Biochemist: The target is a HigA-family addiction module antidote protein from Bacteroidota.

Target sequence: MERKMKFSHPGKILKMEIIDGRGLSISKASELLGITRASLSNIVNSKSSITPNMALRIETVFGGTADFWVRLQASYDLESAKQDFYKNPPKIRYFEYS

Starting binder: MSAERKRKIRSARDFIDLAQDILEKEILSGKNDKKLARAAARVIRVLLDKAFEDLGEENPDDAMDPSADPEDPGFVDDIKEAIRQAREALRAA

The two are predicted to dock like this:
Amino acid sequence: MERKMKFSHPGKILKMEIIDGRGLSISKASELLGITRASLSNIVNSKSSITPNMALRIETVFGGTADFWVRLQASYDLESAKQDFYKNPPKIRYFEYS
Amino acid sequence: MSAERKRKIRSARDFIDLAQDILEKEILSGKNDKKLARAAARVIRVLLDKAFEDLGEENPDDAMDPSADPEDPGFVDDIKEAIRQAREALRAA
């Protein structure tokens, strides 16, 4: 069995390691974060990004650093964009300034 | 070396640098509880696996365990060794 891991959406990590790891329901976690249950559900189901504001809420409630979540989300977004970009790249080239 | 190969090497370096930064900021800081330390370790493993994928190699590490007790000295040491192995692979590329 391969041990290789796919690059997961940051919301999946939040759900698995923070919410489920502490025995919290989505309802209770959303209450603690001060957001709607629907908003948190979208994040943990990979339908919405972890914004900088959400990263600050996670840091405030659960600890760690907001920087961790912001950078993880950016890395995920870029990797996802690379897959699409190199599959059907636009007709653009390096601008040479003389 | 092809432009694609150069891009993949740079990408692998960026993943390894981020893994190191996470180790320092989220694990070595000593401020996070066990759940946060494990979340950080899991992310580090994903980043290192991606770096090896970009280099065209399998990640050789089998000691790092993100679910282990973060207070055990081996937890941090195993992460450091996994990052060291990735750096070595990068330098050889």
């Amino acid at each position: 069995m391969e041990r290789k891991m796919k690059f997961s959406h940051p919301g999946k990590i939040l759900k698995m390691e923070i919410i489920d790891g502490r025995g919290l329901s989505i309802s209770k976690a959303s209450e603690l974060l001060g957001i709607t249950r629907a908003s948190l559900s979208n994040i943990v189901n990979s339908k919405s990004s972890i914004t900088p504001n959400m990263a600050l809420r996670i840091e405030t409630v659960f600890g760690g650093t907001a920087d961790f979540w912001v950078r993880l989300q950016a890395s995920y977004d870029l990797e996802s964009a690379k897959q699409d970009f190199y599959k059907n790249p636009p007709k653009i080239r390096y601008f040479e300034y003389s | 070396m092809s432009a694609e190969r150069k891009r993949k090497i740079r990408s692998a370096r960026d993943f390894i640098d981020l893994a190191q930064d996470i180790l320092e900021k989220e694990i070595l800081s000593g401020k996070n509880d066990k759940k946060l330390a494990r979340a950080a370790a899991r992310v580090i493993r994903v980043l290192l696996d991606k770096a090896f994928e970009d280099l065209g190699e399998e990640n050789p590490d089998d000691a790092m365990d993100p679910s282990a007790d973060p207070e055990d000295p081996g937890f941090v040491d195993d992460i450091k060794e996994a990052i060291r192995q990735a750096r070595e692979a990068l330098r050889a590329a």

Structural biologist: All the structures and binding effects we discuss are computed predictions, and none is a measurement.

Biochemist: With the starting binder as the reference, what does N32Q do? Its loop residue Asn32 hydrogen-bonds to the backbone of target Gly64.

Structural biologist: The mutation is predicted to be harmless, with no gain. Gln32 finds no steady partner, so that hydrogen bond seems dispensable.

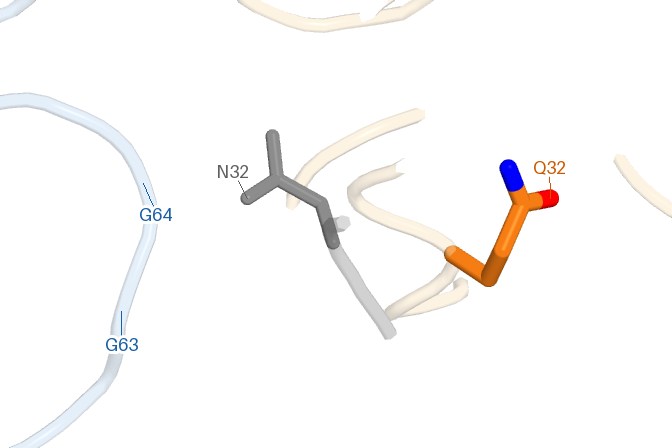
N32Q beside target Gly63 and Gly64, with the old side chain gray, the new one orange and target residues blue. Here and below, any dashes link polar atoms that lie close in one sampled model; the text follows the consensus of the predictions, so the two can differ.

Biochemist: Next door, binder Asp33 forms a salt bridge with target Arg22. What about D33E?

Structural biologist: The prediction is neutral. Glu33 keeps the bridge, suggesting that either acid can reach, although binder Lys35 stops resting against Arg22.

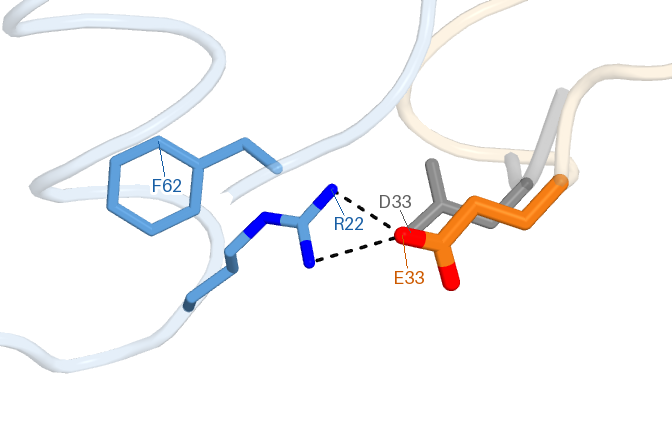
D33E with target Arg22 and Phe62.

Biochemist: And D61Q? Asp61, in a binder loop, just grazes target Arg3.

Structural biologist: Essentially no change is predicted. Gln61 has no lasting contact with the target, and there is probably little to lose here.

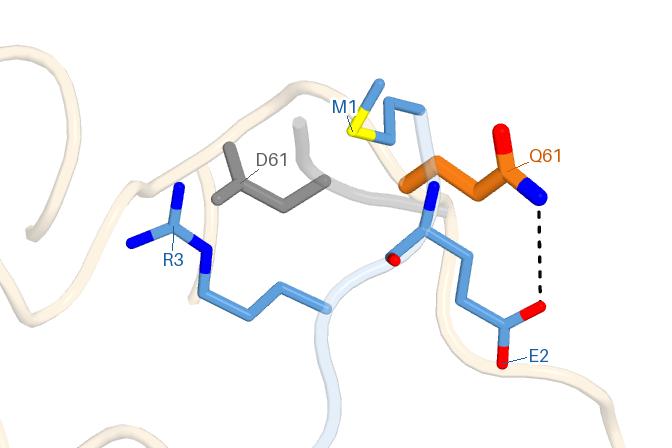
D61Q near target Met1, Glu2 and Arg3.

Biochemist: Val43, on binder helix 2, sits against target Ile13, Phe68 and Leu72. How does V43L fare?

Structural biologist: It is predicted to be harmful. The mutant cannot be placed reliably on the target, so its contacts are unknown. Leucine may be too bulky for this hydrophobic spot.

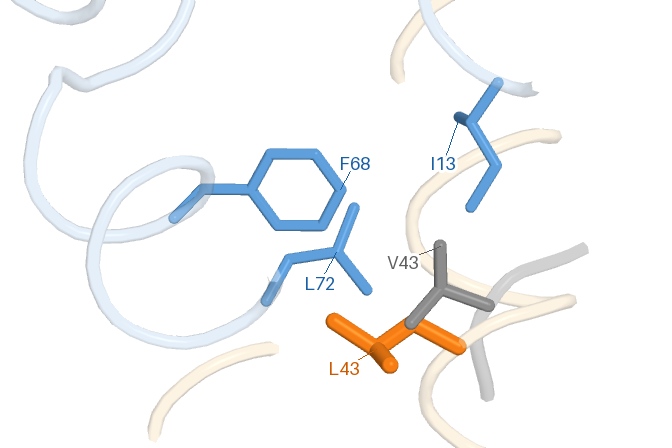
V43L with target Ile13, Phe68 and Leu72.

Biochemist: On binder helix 1, Glu26 hydrogen-bonds to the backbone and side chain of target Thr65, and lies against it and Phe68. What happens with E26S?

Structural biologist: That comes out harmful in the prediction, with no dependable binding arrangement. Serine is probably too short to reach Thr65.

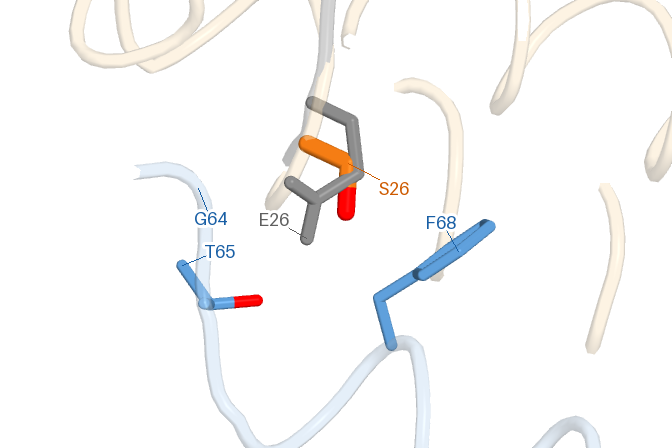
E26S with target Gly64, Thr65 and Phe68.

Biochemist: Back at binder Asp61 and its faint contact with target Arg3, what about D61P?

Structural biologist: It should be harmless, but no better. Pro61 settles against Arg3, while binder Lys35 and Leu47 lose contact with target Arg22 and Phe7, respectively, perhaps an even trade.

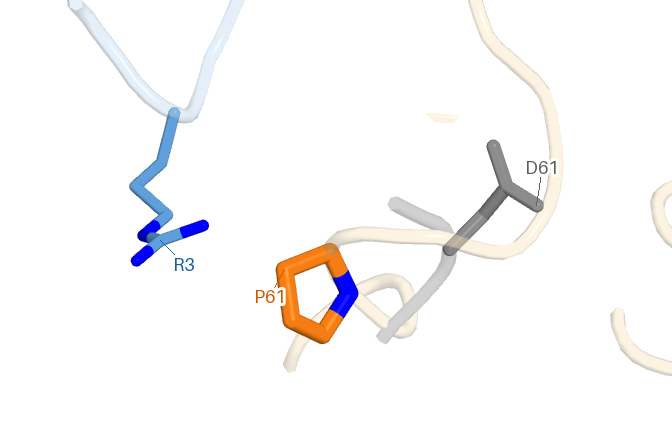
D61P beside target Arg3.

Biochemist: How does E26N do in place of the glutamate that bonds to target Thr65?

Structural biologist: Harm is predicted, and the bound position is uncertain. Asparagine can form hydrogen bonds, but may lack the necessary reach or charge.

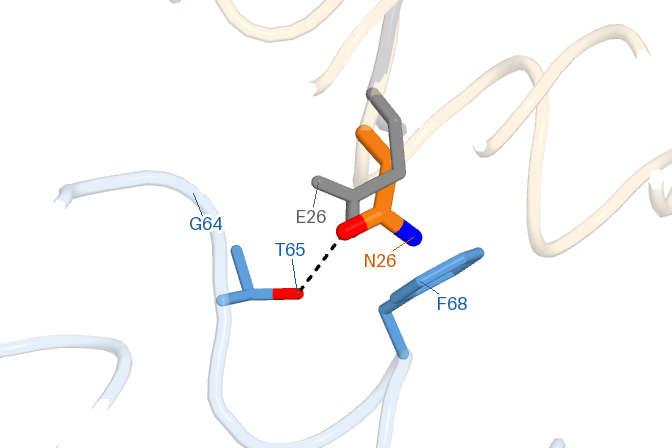
E26N with target Gly64, Thr65 and Phe68.

Biochemist: And E26R, at that same contact?

Structural biologist: It too is expected to be harmful, with no trustworthy placement. Arginine is long, but positive and a hydrogen-bond donor. Together, these mutants suggest that the site needs an acceptor with glutamate's reach.

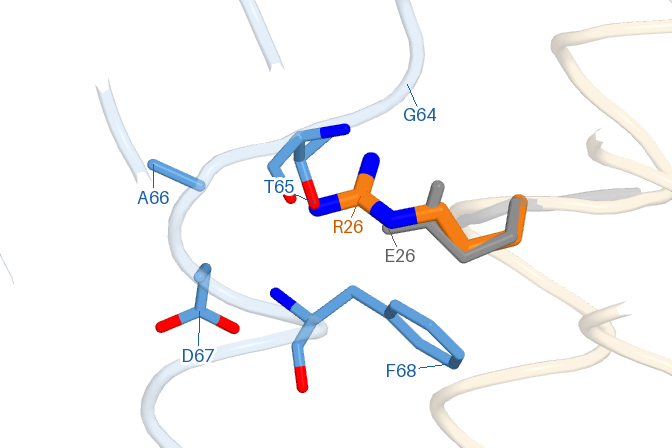
E26R laid onto the reference's pose, near target Thr65, Asp67 and Phe68.

Biochemist: Val46, on binder helix 2, touches target Met5 and Phe7. What does V46M do?

Structural biologist: It is predicted to be very helpful, and this mutant becomes the reference. Met46 keeps both partners and adds target Ser8. Binder Phe15 also meets target Phe7, and binder Arg42 meets target Ile13. The longer, flexible side chain probably fills the space along this target loop better.

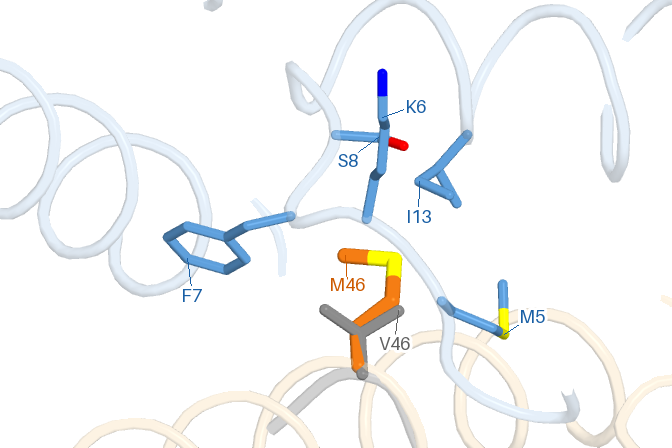
V46M with target Met5, Phe7, Ser8 and Ile13.

Biochemist: Arg7, on binder helix 1, leans on target Tyr86 and hydrogen-bonds to it. What about R7K?

Structural biologist: The computed effect is harmful. Lys7 has no steady target contact, and binder Phe15 loses target Phe7. Positive charge alone apparently cannot replace arginine's broad guanidinium group.

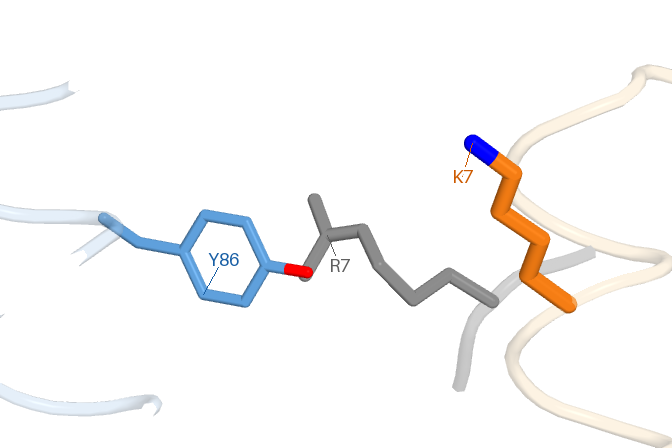
R7K beside target Tyr86.

Biochemist: Binder Arg45, on helix 2, contacts target Arg3 and Met5, bonding to the Arg3 backbone despite their like charges. And R45Y?

Structural biologist: It is predicted to make no real difference. Tyr45 holds none of those contacts, but relief from repulsion may offset the loss.

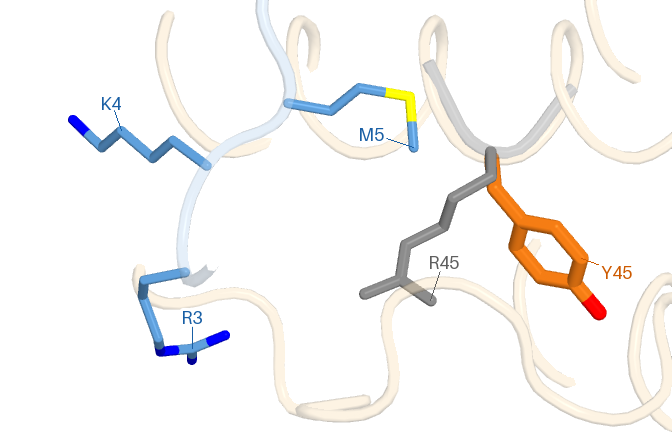
R45Y near target Arg3, Lys4 and Met5.

Biochemist: With Met46 in the binder, Val43 still touches target Ile13, Phe68 and Leu72. How does V43L fare now?

Structural biologist: The prediction is severely harmful, again without a reliable bound structure. Crowding remains a plausible cause.

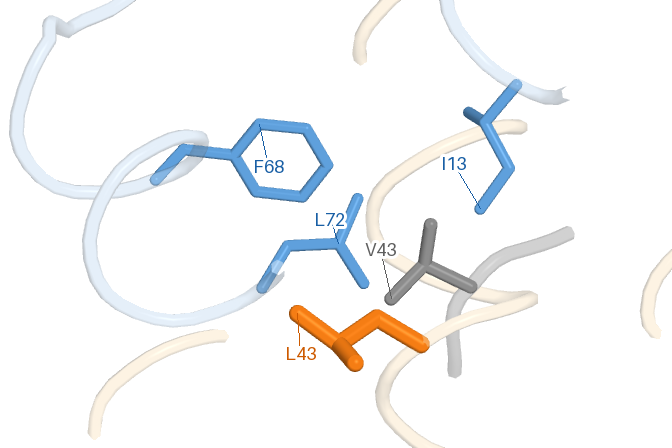
V43L in the Met46 binder, with target Ile13, Phe68 and Leu72.

Biochemist: Leu36, early in binder helix 2, rests on target Ile18 and Gly63. What about L36M?

Structural biologist: This is predicted to be helpful, so it joins V46M in the reference. Met36 lies against target Gly64 and Phe68 instead. Binder Lys35 gains a hydrogen bond to the backbone of target Gly21, and binder Arg38 a salt bridge with target Glu17. An unbranched side chain may let the helix seat better.

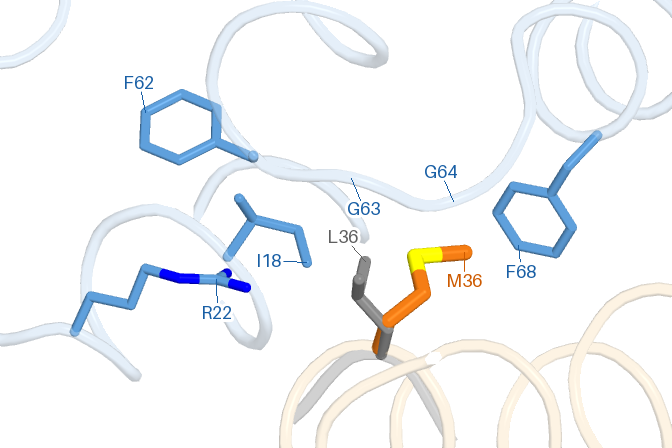
L36M with target Ile18, Gly63, Gly64 and Phe68.

Biochemist: One turn along, binder Ala39 touches target Glu17. What does A39Y do?

Structural biologist: It is expected to be very harmful. Tyr39 reaches target Glu17, Ile18, Phe68 and Trp69, but binder Arg38 loses its salt bridge, Lys35 its packing against target Gly21, and binder Ser11 a hydrogen bond to target Lys82. The ring probably wedges the surfaces apart, even as it adds contacts of its own.

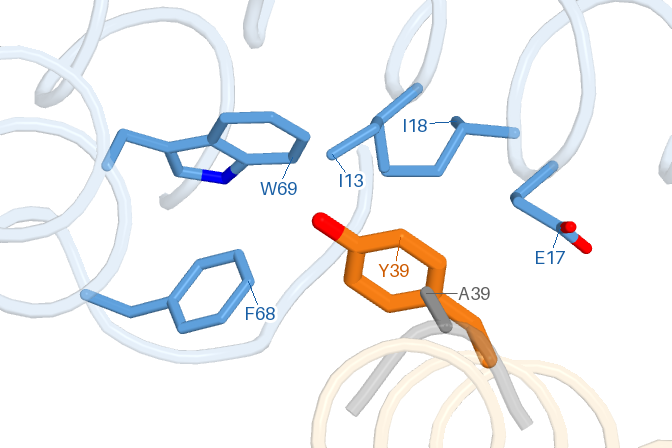
A39Y with target Glu17, Ile18, Phe68 and Trp69.

Biochemist: Leu18, on binder helix 1, lies against target Arg71. And L18V?

Structural biologist: Here the predicted effect is harmful. Val18 only brushes Arg71, and binder Arg7 and Ser11 lose their hydrogen bonds to target Tyr86 and Lys82. Valine seems too short to support this side of the interface.

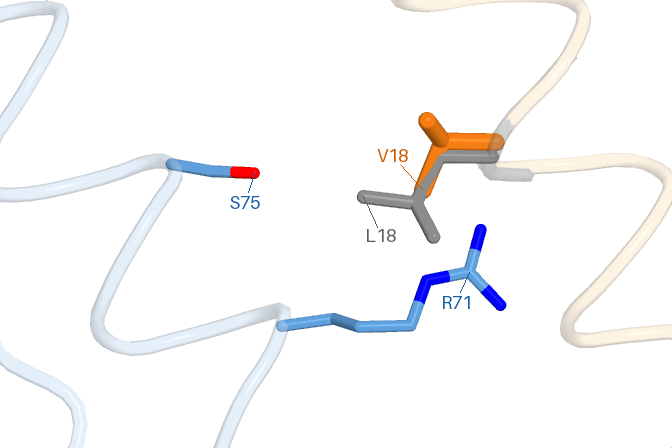
L18V with target Arg71 and Ser75.

Biochemist: Binder Ser67 sits in a loop without a regular target partner. What about S67A?

Structural biologist: It looks harmless in the prediction and brings no benefit. Ala67 is equally unengaged, so the hydroxyl probably matters little.

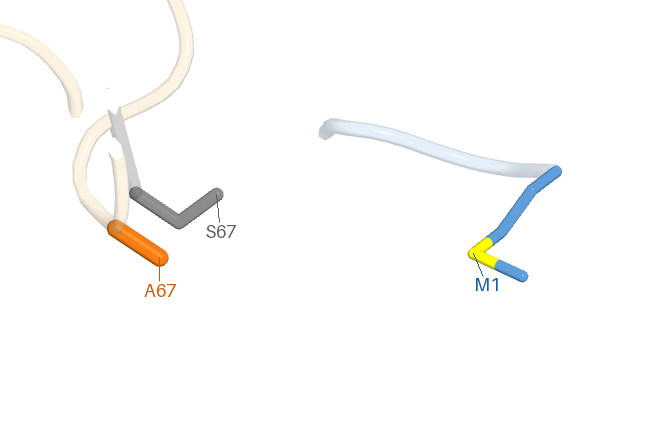
S67A with target Met1.

Biochemist: On binder helix 2, Lys35 touches target Gly21 and Arg22 and bonds to the Gly21 backbone. How does K35H do?

Structural biologist: The mutation is predicted to be helpful and enters the reference. His35 keeps the hydrogen bond and the Arg22 contact, while binder Asp62 loses a backbone hydrogen bond to target Arg3. The contacts don't explain the gain, though less positive charge beside Arg22 might.

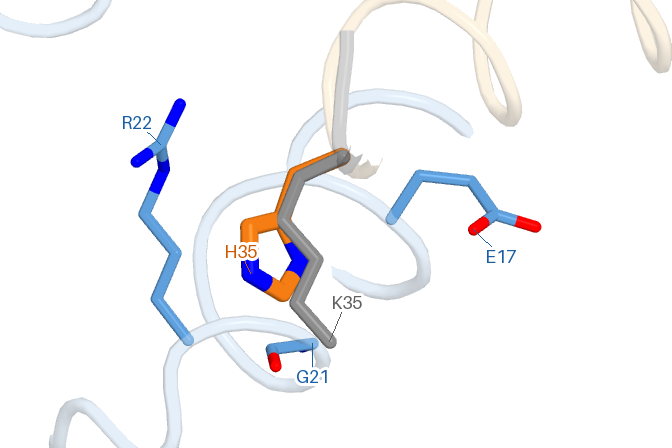
K35H with target Glu17, Gly21 and Arg22.

Biochemist: Asn59, in a binder loop, has no consistent target contact. What happens with N59V?

Structural biologist: The computed outcome is neutral, so the reference stands. Val59 meets target Arg3 and Lys4, and binder Glu53 forms a salt bridge with Lys4. Contacts with this possibly mobile end of the target may be worth little.

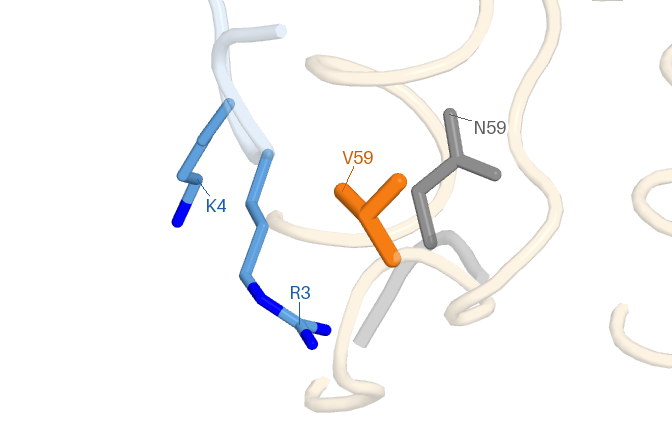
N59V beside target Arg3 and Lys4.

Biochemist: What about V43A, where the binder's valine meets target Ile13, Phe68 and Leu72?

Structural biologist: It is predicted to be helpful and is kept. Ala43 retains Phe68 and Leu72. Binder Met46 now reaches target Ile13, which binder Arg42 releases, and binder Leu47 and Asp65 gain target Leu72 and Arg3, respectively. A smaller residue probably lets the helix settle closer, which also fits leucine's poor showing.

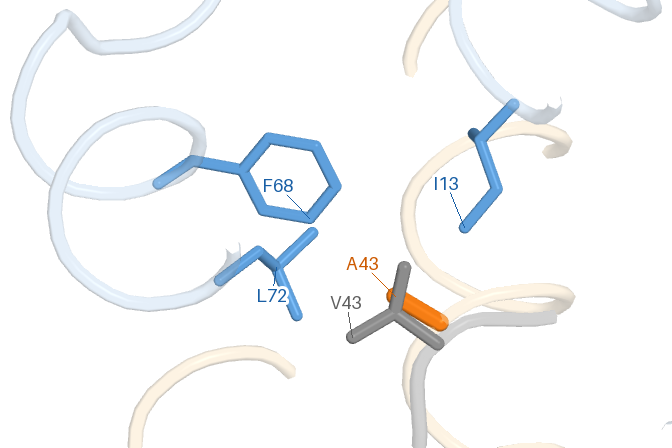
V43A with target Ile13, Phe68 and Leu72.

Biochemist: Which design comes out best overall?

Structural biologist: K35H+L36M+V43A+M46's parent change V46M together give a binder predicted to be far better than the start, with a confidently modelled interface.

Its sequence: MSAERKRKIRSARDFIDLAQDILEKEILSGKNDKHMARAAARAIRMLLDKAFEDLGEENPDDAMDPSADPEDPGFVDDIKEAIRQAREALRAA

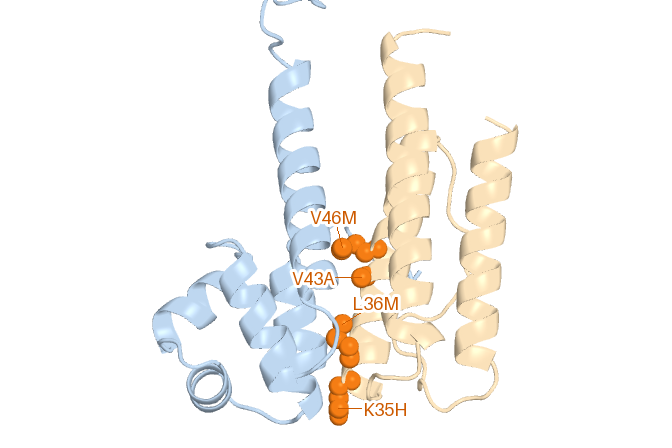
The whole final complex, with the target pale blue, the binder pale orange and side chains that differ from the start as orange spheres.

Biochemist: So what does this target want from a binder?

Structural biologist: The predictions favor a closely seated helix 2. That means flexible, hydrophobic methionines at binder position 46, against target Met5, Phe7, Ser8 and Ile13, and at 36, against target Gly64 and Phe68. Between them, positions 39 and 43 do best as small alanines, and histidine suits position 35 beside target Arg22.

On binder helix 1, they favor Glu26 for hydrogen bonds to target Thr65, Leu18 for its reach to target Arg71, and Arg7 against target Tyr86. They argue against bulk at 39 or 43, a shorter side chain at 18, lysine at 7, and serine, asparagine or arginine at 26. The binder's loops tolerate the mutations tried at 32, 33, 59, 61 and 67, but show no predicted gain from them.